The target was a ThiS family protein from Pelotomaculum.

Target sequence: MLVEMKVYGEISFFIPGARHGQTFKVEVPQGATIGMVLDKLGVPRNVFGLFLNGRHVTVDKVLNEGDKVYLLEALNGG

Starting antibody Fv, with heavy (HC) and light (LC) chains each numbered sequentially: VH: EVKLVESGGGLGQPGGSLRLSCATSGFTLGDYEMNWARQPPGKALEWLGFINSKILLGTTEYSASVKGRFTISRDNSQGILYLQMNTLRAEDSATYYCARSDYHRLAYWGQGTSVTVSS VL: DVLMTQTPLSLPVSLGDQASISCRFSQSLDDIYVSLYLEWYLQKSGQSPKLLIYKASNRASGVPDRFSGSGSGTDFTLKISRVEAEDLGVYYCFQSYDIPFTFGGGTKLEIK

The predicted pose of the binder on its target:
């Protein structure tokens, strides 16, 4: 299934080819959590602000087809 | 050791086609964003496009100067990046480079291959 | 497209001089993240470009500390504190903030 992602600031440097503020898509298994997606991308869990479809969430949240995941830097992290 | 070697340059005809190859070694090609750039004789470098990592679905982007005429592809099993150049023009005469992105920087470059398009 | 104006186009120096090269975006981007995607490359005669500076101010591995980058927003500068013969060649700024990515026009650093 495909999920849509956007990352901001230096978070883009964890993901080869991702750029600040630009949308990209990631293919993940059915039933994948956000934490599993972060692991696949090489992004540390629980370091950044996580938003799913506009709501703040944790890494345990299960994803569905076409979900939108945003990653934001912590205020003092960058 | 990361290594990039371009080949397939030479003489082309206006309206014709050429395919350039970039043989890669020392890394897994599909894990990286890969770029093509060119430099006409005596002129500035020009970025042409990229193909993204497999994780980002191998999406491509192009400069306006080549969009619709050039296609970037790769064979991840053989470790070869390609530039298909169609509808060649005299202004496509340049040295062509492949480059690997490391965290958005073009950290590794090949030696280049020369293309000449006669008018 | 993001256009960058690089000045000067030619910079004649004596060995040991300080050199300064400017790169300016043609339009204000008003984004503090632009510097993350601003780089400097050196291309020596007959060679491929080599990365010198990334994120506007960070030296790449093996780059001497006489090279320094600075700037933000629309204006970026590369300085060489004491030019050596191995520093001669053409310098390019490069942005990968916005697609399509663009190089500056180049600055040829050469002996007077």
């Amino acid at each position: 299934m495909l999920v849509e992602m956007k990352v901001y600031g230096e978070i883009s440097f964890f993901i080869p080819g991702a750029r600040h503020g630009q949308t990209f898509k990631v293919e993940v298994p059915q039933g994948a959590t956000i934490g599993m997606v972060l692991d696949k991308l090489g992004v540390p869990r629980n370091v950044f602000g996580l938003f799913l479809n506009g709501r703040h969430v944790t890494v345990d949240k299960v994803l569905n087809e076409g979900d939108k995941v945003y990653l934001l830097e912590a205020l003092n992290g960058g | 050791e990361v290594k990039l070697v371009e080949s397939g340059g030479g003489l082309g005809q206006p309206g014709g086609s050429l395919r350039l190859s970039c043989a890669t070694s020392g890394f897994t090609l599909g894990d990286y964003e890969m770029n093509w750039a060119r430099q006409p004789p005596g002129k500035a470098l020009e970025w042409l496009g990229f193909i993204n990592s497999k994780i980002l679905l191998g999406t491509t982007e192009y400069s306006a100067s080549v969009k619709g005429r050039f296609t970037i592809s790769r064979d991840n099993s053989q470790g070869i990046l390609y530039l298909q150049m169609n509808t060649l023009r005299a202004e496509d005469s340049a040295t062509y480079y492949c480059a690997r992105s490391d965290y958005h920087r073009l950290a590794y470059w090949g030696q280049g291959t020369s293309v000449t398009v006669s008018s | 497209d993001v256009l960058m104006t690089q000045t000067p186009l030619s910079l004649p120096v004596s060995l040991g001089d300080q050199a300064s090269i400017s790169c300016r975006f043609s339009q204000s981007l008003d984004d503090i993240y632009v510097s993350l995607y601003l780089e400097w490359y050196l291309q020596k005669s007959g060679q491929s470009p080599k990365l010198l500076i990334y994120k506007a101010s960070n030296r790449a591995s093996g780059v001497p500390d006489r090279f320094s980058g600075s700037g933000s927003g629309t204006d970026f500068t590369l300085k060489i504190s004491r030019v050596e013969a191995e520093d001669l060649g053409v310098y390019y700024c490069f942005q990968s903030y916005d697609i399509p990515f663009t190089f500056g026009g180049g600055t040829k650093l050469e002996i007077k």

Every structure and binding outcome here was predicted by computation, and none was measured.

## Round 1: HC E33I

The substitution HC E33I brought a large predicted loss in complex formation. In CDR-H1, Glu33 had formed a salt bridge with Arg19 in a target loop. With isoleucine there, the binder could not be placed reliably on the target, probably because a hydrocarbon side chain offers nothing to balance arginine's charge. The starting design remained the running best.

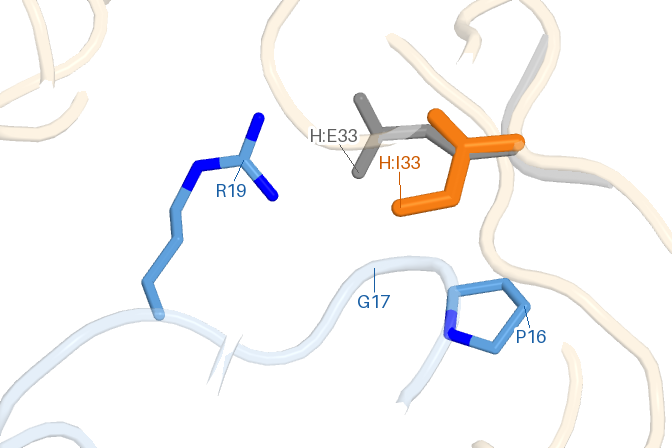
HC E33I laid onto the earlier pose, with the old side chain gray, the new one orange, and target Pro16, Gly17 and Arg19 blue. In every panel, a dashed line is a polar contact in that particular model; the text counts only contacts that most of the models share.

## Round 2: HC H104L and LC Y33Q

The model said HC H104L/LC Y33Q greatly weakened the interface, and the pair was dropped. His104 in CDR-H3 had hydrogen-bonded to the backbone of target Ser12 and Ala18 and rested against Phe13, Ala18 and Arg19. Tyr33 in CDR-L1 had covered target Gly9 and His20. The variant gave no trustworthy binding geometry. Leucine's side chain cannot hydrogen-bond and glutamine lacks a broad ring, so either substitution could have been responsible.

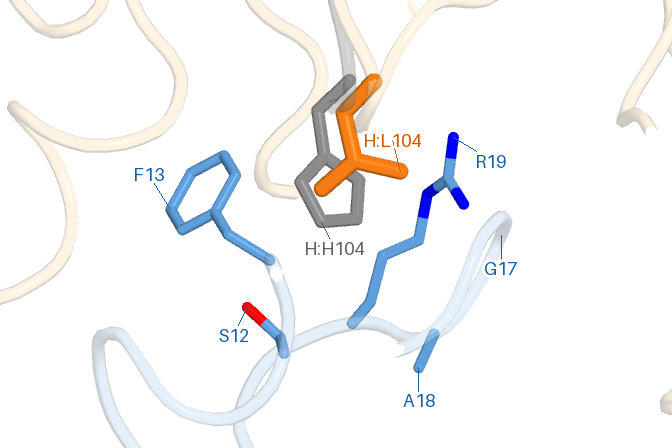
HC H104L with target Ser12, Phe13, Gly17, Ala18 and Arg19.

## Round 3: HC L57I and LC Y97R

The change was HC L57I/LC Y97R, and the predicted hold on the target was looser. In CDR-H2, Ile57 lay against target Lys25, as leucine had. In CDR-L3, Tyr97 had only grazed target His20 and Gln22, whereas Arg97 hydrogen-bonded to Gln22 through its own backbone. These contacts did not explain the decline, and neither substitution was kept.

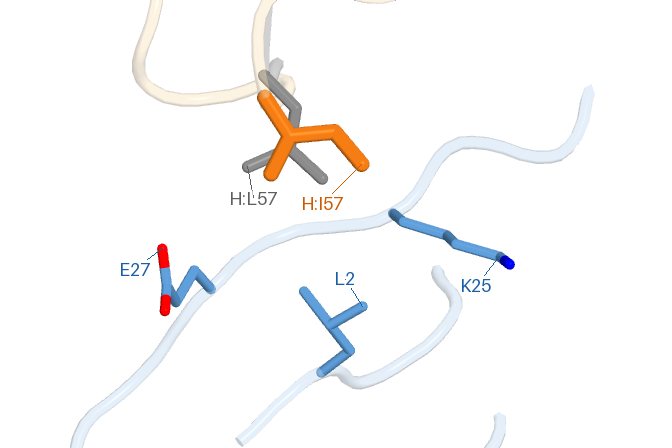
HC L57I with target Leu2, Lys25 and Glu27.

## Round 4: LC F101S

The takeaway for LC F101S was that predicted binding improved. Phe101 in CDR-L3 had pressed against target Arg19, which the small serine hardly reached. However, HC Phe50 and LC Ile99 both gained contact with that arginine. Removing the bulky ring may have let Arg19 settle more closely between the two chains. This variant became the running best.

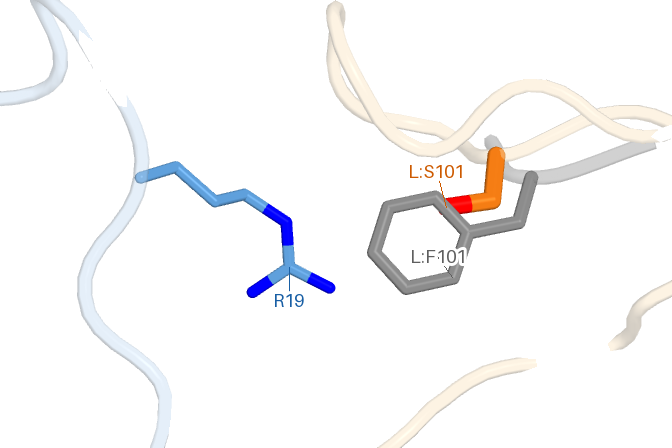
LC F101S with target Arg19.

## Round 5: HC L56I/S101Y

The binder bearing HC L56I/S101Y outperformed the running best in the prediction. In CDR-H2, Ile56 kept leucine's contacts with target Gly17 and Phe24 but not Ala18. In CDR-H3, Ser101 had made no lasting contact, while Tyr101 reached target Arg19.

HC Ser53 also gained packing against target Pro16. HC His104 gained a hydrogen bond to target Ser12, giving up its bond to the Ala18 backbone and its packing with Gly17 and Arg19. An aromatic ring suits arginine's flat charged group, but neither substitution was tested alone. Both were carried forward.

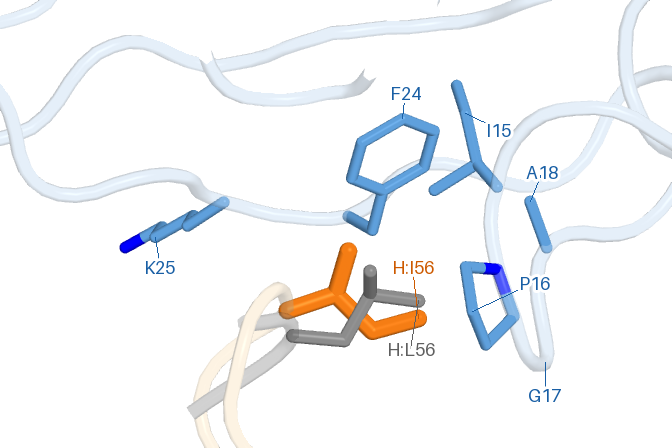
HC L56I with target Ile15, Pro16, Gly17, Ala18, Phe24 and Lys25.

## Round 6: HC S53G

With HC S53G swapped in, the design ended up a much weaker predicted binder. Ser53 in CDR-H2 had sat against target Pro16 and hydrogen-bonded to its backbone. Glycine made no stable contact, and neighbouring HC Asn52 lost both its hydrogen bond and its packing at target Gly17. HC Tyr103 picked up contact with Pro16, but the missing hydroxyl and a more flexible CDR probably outweighed that. Serine was retained.

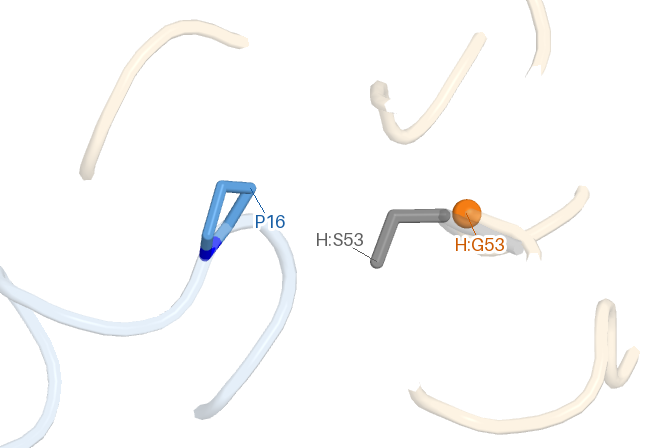
HC S53G with target Pro16.

## Round 7: HC H104N

For HC H104N, the computed consequence for complex formation was a gain. Asn104 stayed against target Phe13 but lacked histidine's hydrogen bond to Ser12. Meanwhile, HC Tyr103 gained packing with target Ile15 and Pro16, and LC Tyr37 with Phe13. The smaller polar side chain may have let these rings approach the target, which would have repaid the lost bond. The substitution joined the running best.

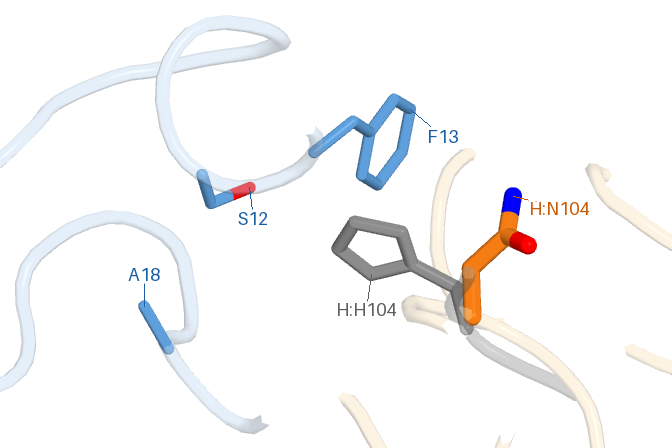
HC H104N with target Ser12, Phe13 and Ala18.

## Round 8: HC I55V

According to the model, HC I55V left the interface about as strong as before. Ile55 in CDR-H2 had touched Lys40 and Leu41 on a target helix. Valine kept both contacts and added target Pro16. The two β-branched hydrophobic residues seemed interchangeable here, and the running best kept isoleucine.

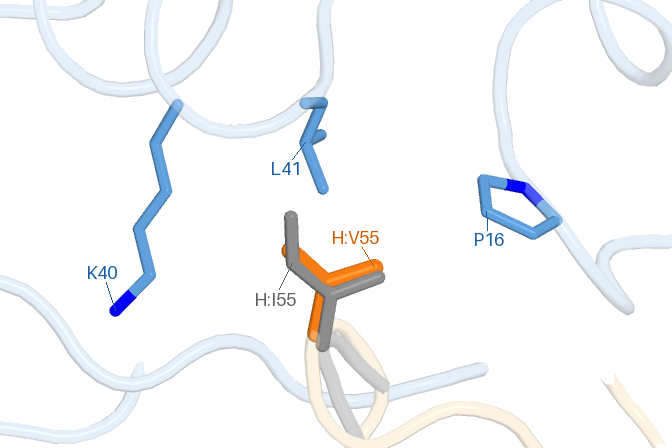
HC I55V with target Pro16, Lys40 and Leu41.

## Round 9: LC L36V

The effect of LC L36V was a far looser predicted hold on the target. Leu36 in CDR-L1 had nestled against target Gly9, Glu10 and Phe13, where a loop enters a helix. No dependable complex emerged with valine, and it was rejected. Valine is also hydrophobic but is shorter and branches nearer the backbone, which suggested that this site needed leucine's reach or shape.

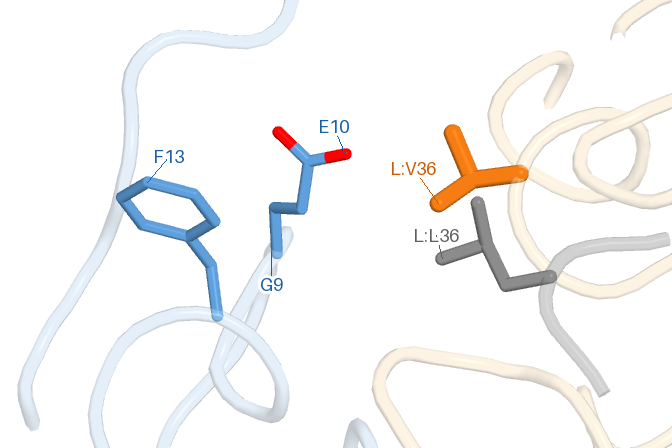
LC L36V with target Gly9, Glu10 and Phe13.

## Round 10: HC D31E/N52Y

The binder bearing HC D31E/N52Y was predicted to underperform the running best by a wide margin. Position 31 in CDR-H1 only brushed target Pro16 with either acid. In CDR-H2, Tyr52 still touched target Gly17 but lacked asparagine's hydrogen bond to its backbone, and HC Tyr101 gained contact with the same glycine. The lost bond was a plausible cause, although the paired change could not establish that. Both substitutions were discarded.

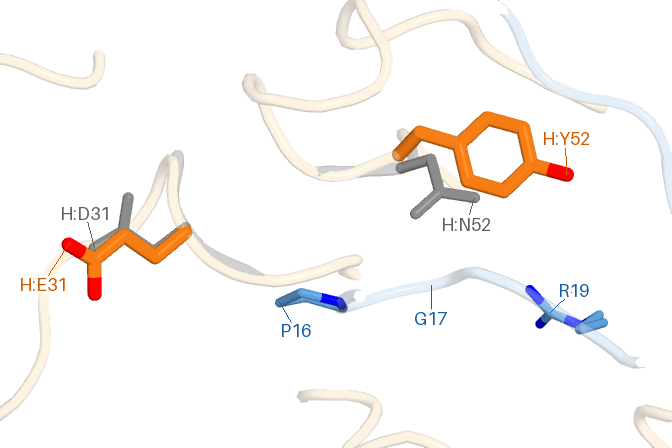
HC D31E/N52Y with target Pro16, Gly17 and Arg19.

## Round 11: LC Y37F

With LC Y37F, predicted binding deteriorated. Tyr37 in CDR-L1 had hydrogen-bonded to target Ser12 and the His20 backbone while contacting Phe13, Arg19 and His20. Phenylalanine lay against Gly9, Phe13 and His20 but made neither bond.

Nearby, LC Leu36 lost target Phe13 and LC Tyr33 gained target Tyr8. A hydrogen bond to Arg19 from LC Ser101 replaced one from the LC Ser96 backbone. The ring apparently needed its hydroxyl to anchor this region, so tyrosine stayed.

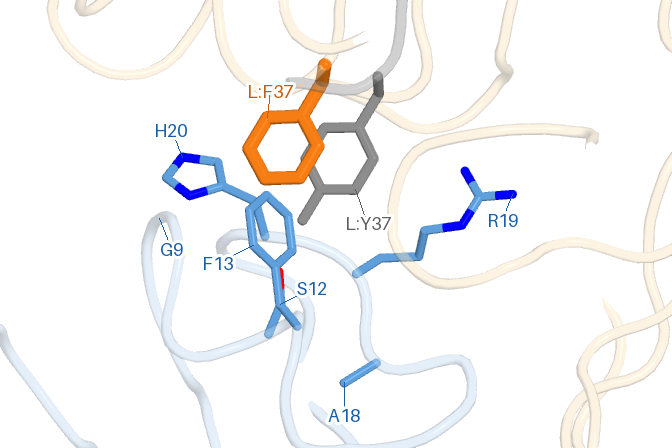
LC Y37F with target Gly9, Ser12, Phe13, Ala18, Arg19 and His20.

## Round 12: HC F50M/L57A

Swapping in HC F50M/L57A gave a much weaker binder in the model. Within CDR-H2, Phe50 had flanked target Arg19, whereas methionine found no consistent contact. Ala57 still touched Lys25 on a target strand, though alanine offers less surface than leucine. The missing ring, the shortened side chain or both could have caused the drop. The running best was unchanged.

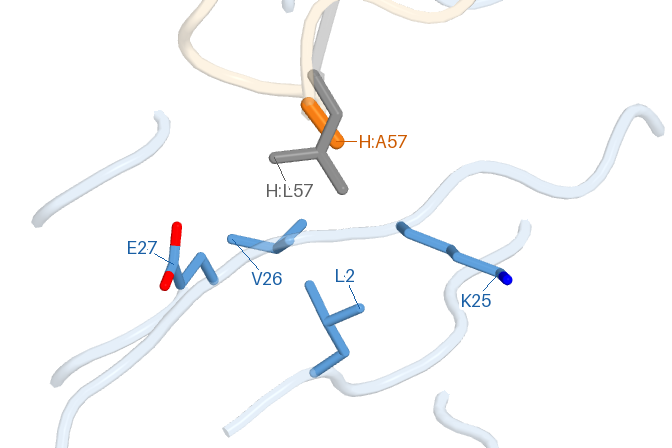
HC L57A with target Leu2, Lys25, Val26 and Glu27.

## Round 13: HC N52A

HC N52A led to a large loss in predicted complex formation and was not adopted. Alanine still touched target Gly17, but the hydrogen bond to its backbone disappeared. HC Glu33 gained packing and a hydrogen bond there, and HC Ser53 formed a backbone-to-backbone bond with target Pro16. Against that, HC Tyr103 lost target Ile15 and Pro16, and LC Tyr37 lost Arg19.

Both a larger and a smaller replacement had now lost the same bond in poorly performing variants. This pointed to asparagine's amide as a good match for the accessible backbone at a glycine.

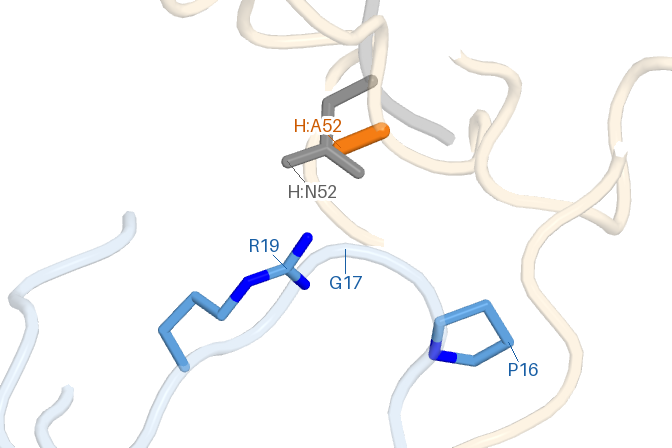
HC N52A with target Pro16, Gly17 and Arg19.

## Round 14: HC D31H

The model said HC D31H left the strength of the interface essentially intact. Histidine, like aspartate, merely skimmed target Pro16, although LC Ile99 lost contact with target Arg19. This peripheral position apparently did not need a negative charge. With no clear gain, the running best kept aspartate.

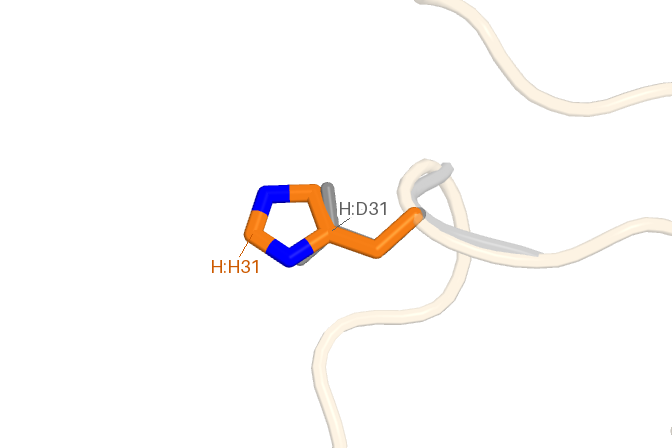
HC D31H, with no target residue close enough to be drawn.

## Round 15: HC E33D

The change was HC E33D, and the expected hold on the target was looser. Aspartate preserved the salt bridge with target Arg19 and added contact with Gly17. Elsewhere, LC Asp31 gained a hydrogen bond to target His20, while LC Ile99 lost Arg19. The shorter acid may have held the arginine in a less favorable position. The penalty was milder than isoleucine's in round 1, but glutamate stayed.

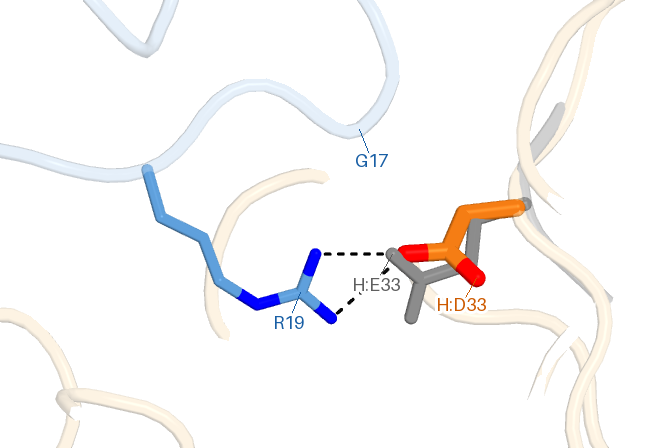
HC E33D with target Gly17 and Arg19.

## The final design and what the predictions favored

The overall best design came from round 7 and combined HC L56I/S101Y/H104N with LC F101S. It was predicted to bind far better than the start, with a confidently modelled interface.

Final sequence: VH: EVKLVESGGGLGQPGGSLRLSCATSGFTLGDYEMNWARQPPGKALEWLGFINSKIILGTTEYSASVKGRFTISRDNSQGILYLQMNTLRAEDSATYYCARYDYNRLAYWGQGTSVTVSS VL: DVLMTQTPLSLPVSLGDQASISCRFSQSLDDIYVSLYLEWYLQKSGQSPKLLIYKASNRASGVPDRFSGSGSGTDFTLKISRVEAEDLGVYYCFQSYDIPSTFGGGTKLEIK

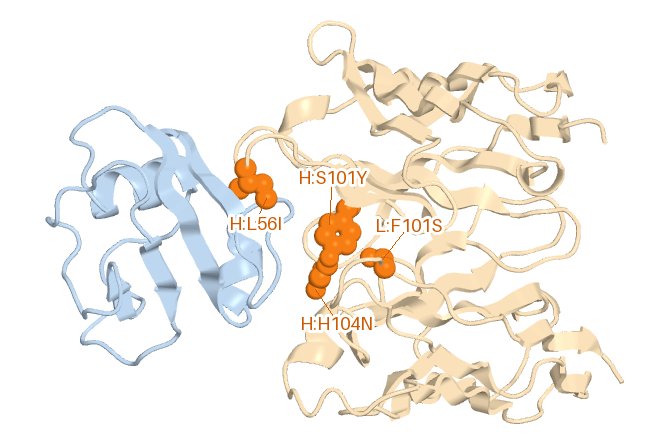
The whole final complex, with the target pale blue, the binder pale orange, and side chains that differ from the start as orange spheres.

The predictions favored a binder that surrounded target Arg19, using a full-length acid at HC Glu33 and aromatic rings at HC Phe50 and Tyr101, though both rings were tested only in paired substitutions. Along the target's Pro16 and Gly17 backbone, they favored the compact hydrogen-bonding side chains of HC Asn52 and Ser53. Around target Ser12, Phe13 and His20, they favored leucine at LC 36 and tyrosine, with its hydroxyl, at LC 37. Smaller polar residues did better than the original rings at LC 101 and HC 104.

Aliphatic residues at HC 55 to 57 covered target Phe24, Lys25, Lys40 and Leu41, and LC Lys55, never varied, paired with target Glu10. HC 31 and HC 55 each tolerated a substitution without benefit. The changes to avoid, by these predictions, were removing or shortening the acid facing Arg19, crowding that arginine from LC 101, shortening LC Leu36, and stripping the hydrogen-bonding groups from HC Asn52, HC Ser53 or LC Tyr37.